Biochemist: One leucine stands out on this target, sitting on a strand and ringed by binder side chains. The target is a MliC family protein from Paludibaculum, and the binder is a 93-residue minibinder.

Target sequence: MLLASTLASATDLVVTLPGSKLLSRKVVQYSCDASAVKIGLPAVPFDVEYINGSGNNLATVPILGGLLIFANVSSASGARYAAQQYIWWEAKGSATLYLDSPAQKDKSVCQPVTRK

Starting binder: SWTITLEQTPEGLRVTFPADQMTPSQLMNELRVLIRYLRARRRALAASRPESREEEEEEEEEARRVRRAERRIRRIIAELEEEEEEERRRRAA

Structure prediction before any mutation:
Amino acid sequence: MLLASTLASATDLVVTLPGSKLLSRKVVQYSCDASAVKIGLPAVPFDVEYINGSGNNLATVPILGGLLIFANVSSASGARYAAQQYIWWEAKGSATLYLDSPAQKDKSVCQPVTRK
Amino acid sequence: SWTITLEQTPEGLRVTFPADQMTPSQLMNELRVLIRYLRARRRALAASRPESREEEEEEEEEARRVRRAERRIRRIIAELEEEEEEERRRRAA
């Protein structure tokens, strides 16, 4: 119950997701359309890391100056990852960030940047 | 800005949240993402068809660790929810 302290000190919260197998980690750099900043993505190219244990399981995406973890969810096509109200949908040749809300239509379409 | 980091260790994927730079709501939302991941891991382990007794035992132990991790994360979420509720009451008073 003393935690509220708040908070006072610079305190990290550390959680371990069990598993002895080495996870595969792959980084793709993206450049996004003009809507990126409006929905919370950086205005310049940024990295997304895909972390796989038995297929694509997690992705990390920079949102609003922080880095959010997205978890893979069911998808009829491509790979769909969810965090909060955001959906990161990766399909051949592109990815789209959109809000999973009937009232919110904002989205940004992103393309991989050619790197070596 | 604040950055969640992920580090592979022998015990698993270590996720570090800079809790002093995140709101309780942000932390809870990210912890719920980890719950979704762990539930998917439990389903995959339950659907597995191990080919030996050794594999079966390894998968059972991993499933226990996954359940334990899930319980810990749920306790953390419950604590954060309590803190938000308390703060809301203080502001209303």

Structural biologist: That is target Leu17, which meets the binder's second strand and first helix. Every structure and binding outcome here is computed rather than measured.

Biochemist: Each variant mutates the parent, meaning the best binder so far. Does binding get worse or better with L13W?

Structural biologist: Worse, the prediction says. Binder Leu13, on the second strand, rests against target Leu17 and Leu23. Tryptophan keeps the backbone hydrogen bond but lies against target Arg25 and Ile51 instead, probably too bulky for the original niche.

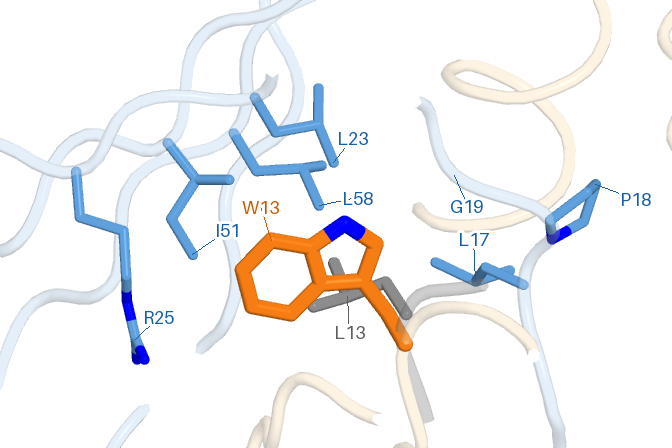
L13W near target Leu17, Leu23, Arg25 and Ile51, with the old side chain gray, the new one orange and target residues blue. The close-ups each come from a single predicted structure, whose polar contacts are dashed; some don't hold up in repeat predictions, and the text doesn't count them.

Biochemist: Does L13D/A69Y make the binder stick better?

Structural biologist: No, predicted binding is far worse. Aspartate forms a salt bridge with target Arg25 but abandons both leucine side chains. The tyrosine, in the second helix, keeps contact with target Pro18 and adds Thr16. Lost hydrophobic packing is a plausible cause, though either mutation could contribute.

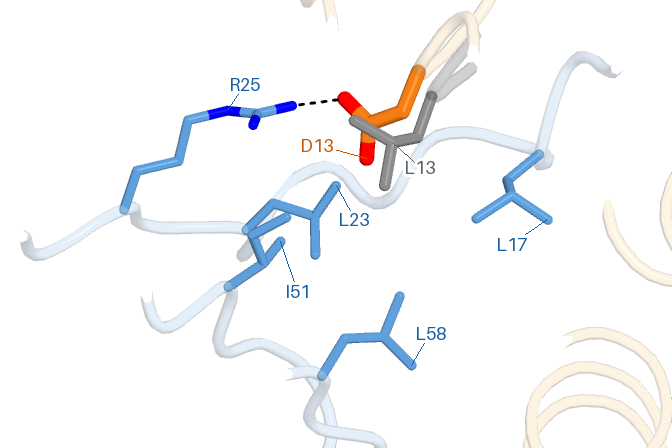
L13D beside target Leu17, Leu23 and Arg25.

Biochemist: Does L34M reduce the binder's hold?

Structural biologist: Yes, the modelled hold is reduced. Binder Leu34, in the first helix, touches target Leu17 and Ile69, and so does methionine. The contacts don't explain the loss; perhaps branched leucine fits more snugly than a flexible chain.

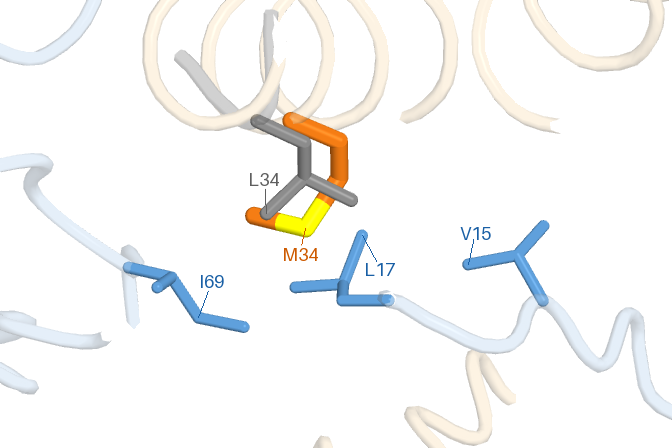
L34M with target Val15, Leu17 and Ile69.

Biochemist: If the parent acquires Q8E/E11L, which way does binding move?

Structural biologist: Downward, in the prediction. Binder Gln8, on the first strand, lies against target Leu22 and Leu23, whereas glutamate only grazes target Arg25. Binder loop position 11 hardly engages either way. The lost packing may matter, but the two effects aren't separated.

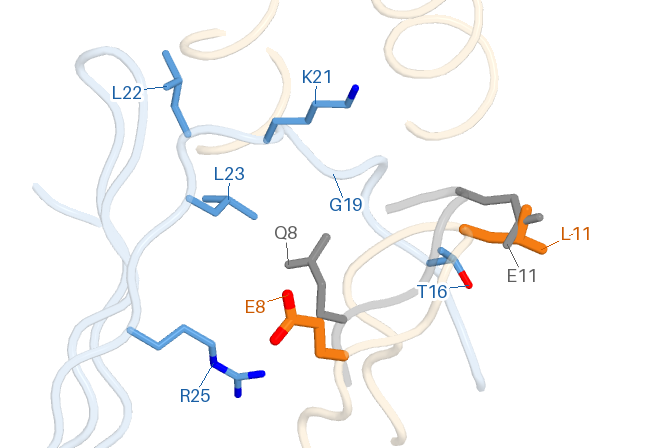
Q8E/E11L near target Thr16, Leu22, Leu23 and Arg25.

Biochemist: Is binding worse or better with Y37M/E83Q?

Structural biologist: It is expected to be worse. Methionine retains binder Tyr37's contacts from the first helix to target Leu17 and Leu58, and adds Asn56. Binder position 83 has no lasting contact before or after. The missing aromatic ring is a suspect, but only that.

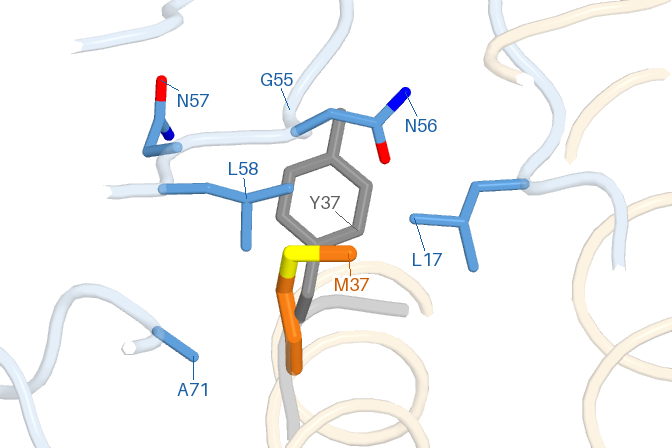
Y37M among target Leu17, Asn56 and Leu58.

Biochemist: Does L6R/I73V improve binding?

Structural biologist: No, computed binding weakens. Binder Leu6, on the first strand, contacts target Ile51 and Ile69. Arginine leaves Ile69 and forms a salt bridge with target Glu49, but also approaches target Arg25, where repulsion may offset the gain. Binder position 73 still touches target Val15, and its share is unclear.

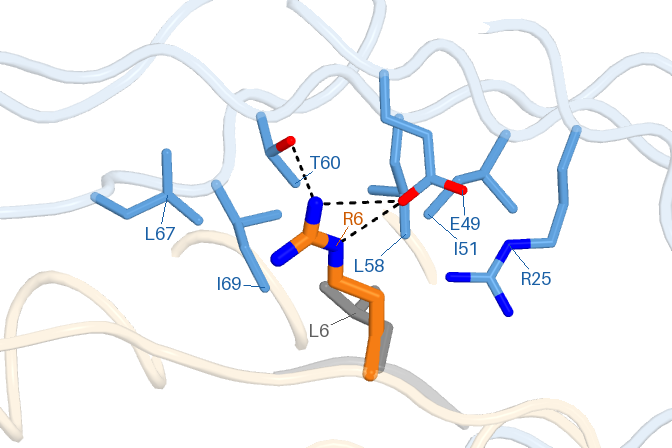
L6R with target Arg25, Glu49, Ile51 and Ile69.

Biochemist: Does T9I/V66I loosen the hold?

Structural biologist: No, the predicted hold becomes firmer, and this becomes the parent. Binder loop position 9 goes from no stable contact to brushing target Thr16, while position 66, in the second helix, eases away from target Pro18. Binder Asp20 gains a backbone hydrogen bond with target Thr11, but other bonds disappear, so the contacts offer no clear explanation.

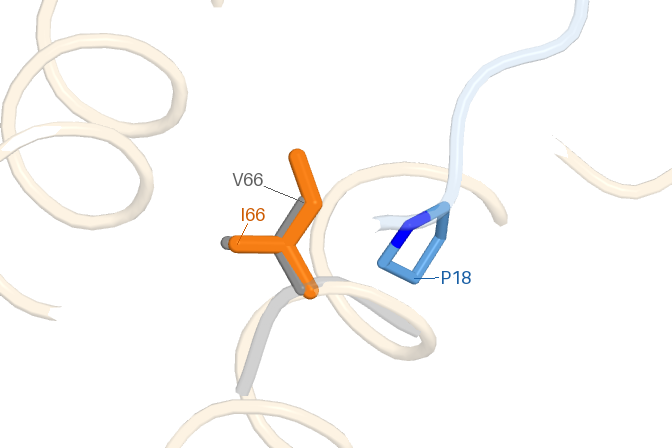
V66I beside target Pro18.

Biochemist: Suppose this parent takes on L34A. Where does binding go?

Structural biologist: Down, as modelled. Alanine loses target Ile69 and scarcely reaches Leu17, presumably leaving a hydrophobic space underfilled.

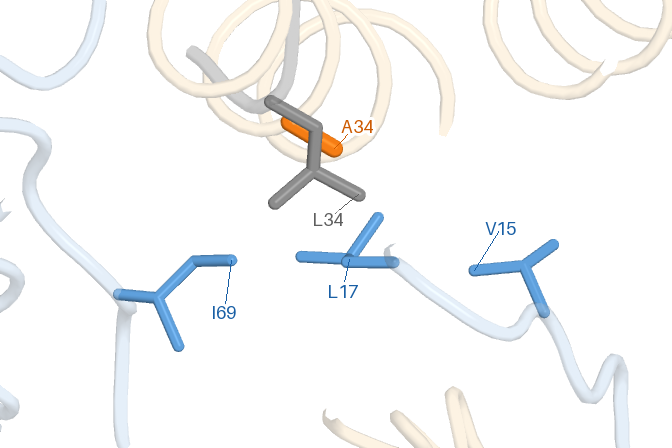
L34A with target Val15, Leu17 and Ile69.

Biochemist: Does E30I make binding worse or better?

Structural biologist: Worse, by prediction. Binder Glu30, in the first helix, hydrogen-bonds to the backbone of target Ile69. Isoleucine preserves the packing against target Leu68 and Ile69, but its side chain cannot make that bond, which suggests a polar group is useful amid these greasy residues.

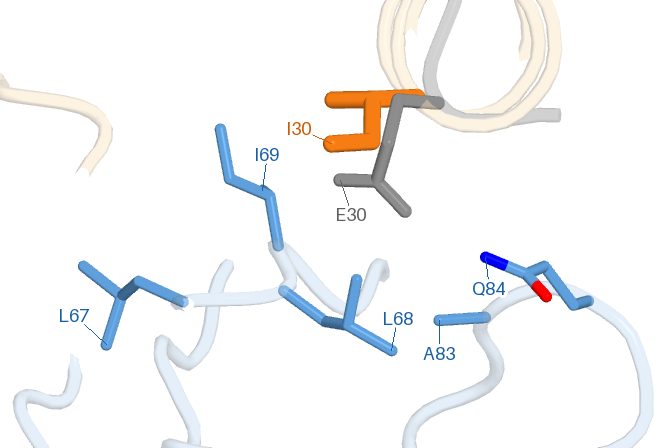
E30I near target Leu68, Ile69 and Gln84.

Biochemist: Does the binder stick better with E30W/A69V?

Structural biologist: No, modelled binding is much worse. Tryptophan also forfeits that hydrogen bond and merely skims target Leu68, while valine maintains alanine's contact with target Pro18. This fits a need for binder Glu30, though A69V may add to the damage.

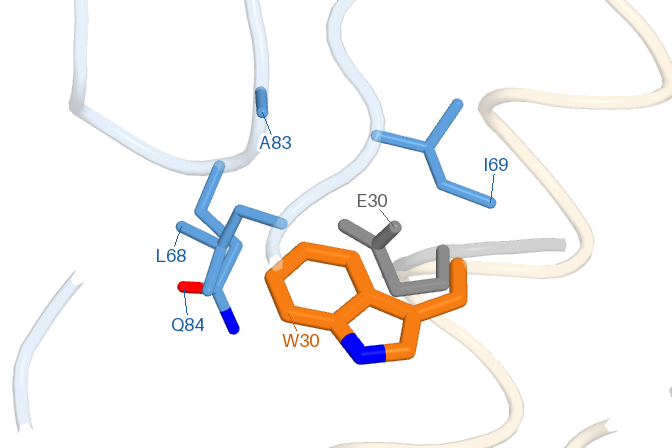
E30W near target Leu68, Ile69 and Gln84.

Biochemist: Does L27Q/Y37R weaken the hold?

Structural biologist: Yes, the computed hold is greatly reduced. Arginine hydrogen-bonds to the target backbone at Gly55 and Asn72 but gives up tyrosine's packing against target Leu17 and Asn56. Binder position 27 stays marginal, and backbone bonds to target Thr11 vanish. For this pair, new polar contacts apparently cannot repay the losses.

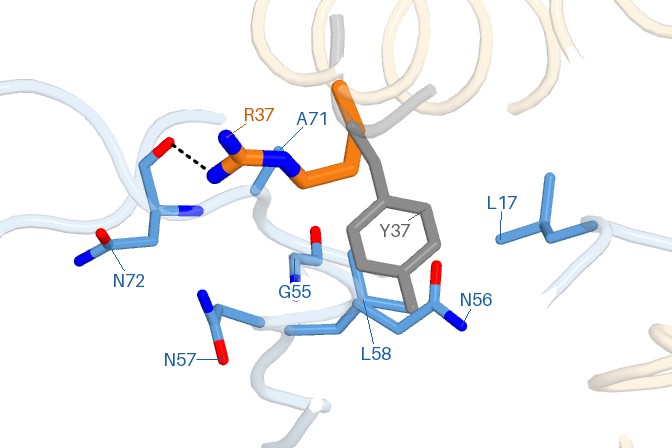
Y37R among target Leu17, Gly55, Leu58 and Asn72.

Biochemist: With L34V in the parent, which direction does binding take?

Structural biologist: The prediction points downward. Valine reaches target Leu17 but not Ile69. Since methionine and alanine also fall short, the site seems to favor both leucine's length and its shape.

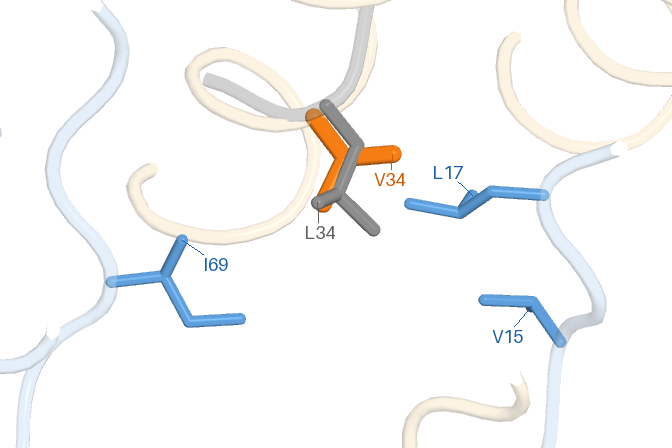
L34V with target Val15, Leu17 and Ile69.

Biochemist: Is V15L worse or better for binding?

Structural biologist: Far worse, as computed. Binder Val15, on the second strand, pairs with the backbone of target Val15 and touches target Leu17. Leucine keeps both and reaches target Ile69, while binder Leu34 loses that contact. The larger side chain may crowd its neighbor.

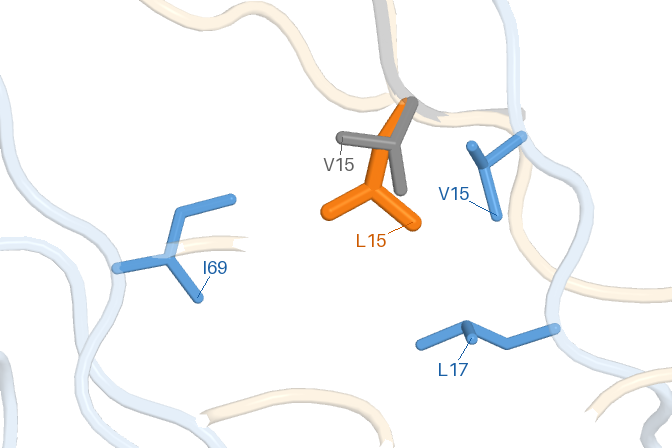
Binder V15L facing target Val15, Leu17 and Ile69.

Biochemist: Does I4P help the binder stick?

Structural biologist: Yes, it improves predicted binding and joins the parent. Binder Ile4, in the opening loop, touches target Ile69; proline keeps that and adds target Leu67. Binder Phe17 now reaches Ile69 too. Proline restricts the backbone, which may settle the loop against this patch.

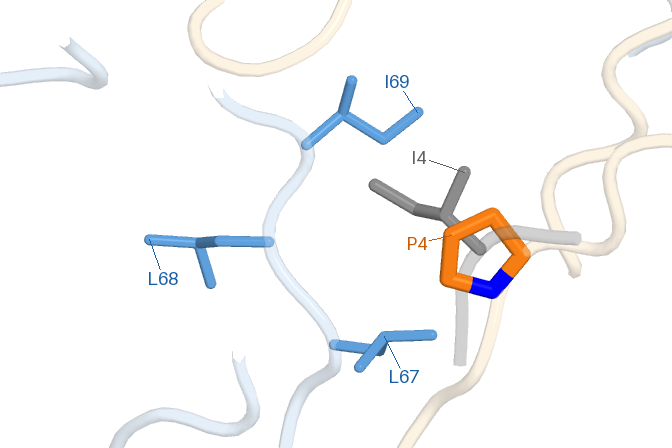
I4P beside target Leu67, Leu68 and Ile69.

Biochemist: Does V33A/A40S reduce the hold?

Structural biologist: No, the expected hold is about the same, so the parent stays. In the first helix, alanine surrenders most of binder Val33's packing against target Ile69, Phe70, Ala71 and Ala83. Serine turns a faint contact with target Asn56 into a hydrogen bond. The effects may cancel, or both may be small.

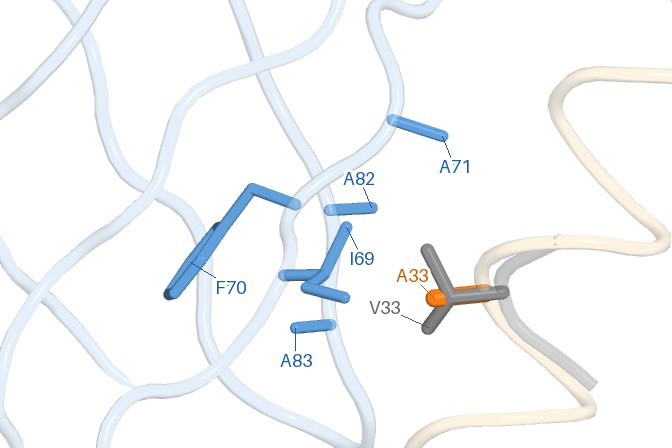
V33A near target Ile69, Phe70, Ala71 and Ala83.

Biochemist: If the parent picks up Q8T/R41L, where does binding move?

Structural biologist: Probably nowhere; the prediction is roughly flat, and neither mutation is kept. Threonine trades packing against target Leu23 for a hydrogen bond to target Arg25. Leucine, in the first helix, loses binder Arg41's bond to the backbone of target Pro18 but still touches target Asn56. This could be an even exchange.

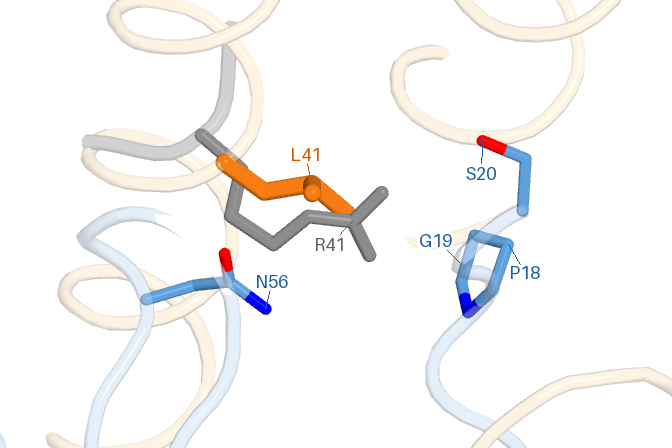
R41L near target Pro18 and Asn56.

Biochemist: Which design is best overall?

Structural biologist: The one carrying I4P/T9I/V66I. It is predicted to bind far better than the start, with a confidently modelled interface.

Final binder: SWTPTLEQIPEGLRVTFPADQMTPSQLMNELRVLIRYLRARRRALAASRPESREEEEEEEEEARRIRRAERRIRRIIAELEEEEEEERRRRAA

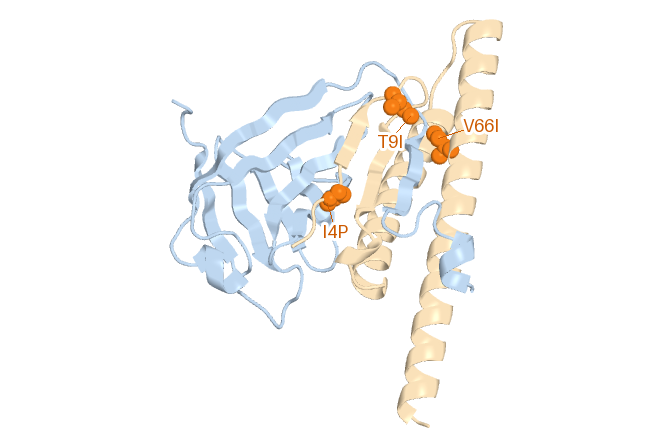
The whole final complex, with the target pale blue, the binder pale orange and the side chains changed by I4P/T9I/V66I as orange spheres.

Biochemist: So what does this target want from a binder?

Structural biologist: The predictions favor a strand that pairs with the backbone of target Leu13, Val15 and Leu17, plus closely fitted hydrophobic cover over target Leu17 and Ile69. On the binder, that means leucine at 13 and 34, compact valine at 15 and proline at 4, with Glu30 supplying a hydrogen bond to the target backbone. Paired mutations give less direct support to binder Leu6, aromatic Tyr37, and Ile9 together with Ile66.

They disfavor extra bulk at binder positions 13 and 15, shorter or more flexible side chains at 34, and hydrophobic replacements at 30. Variants that trade packing for charge at 6, 13 or 37 also fare worse in the predictions, even when a salt bridge or hydrogen bond appears.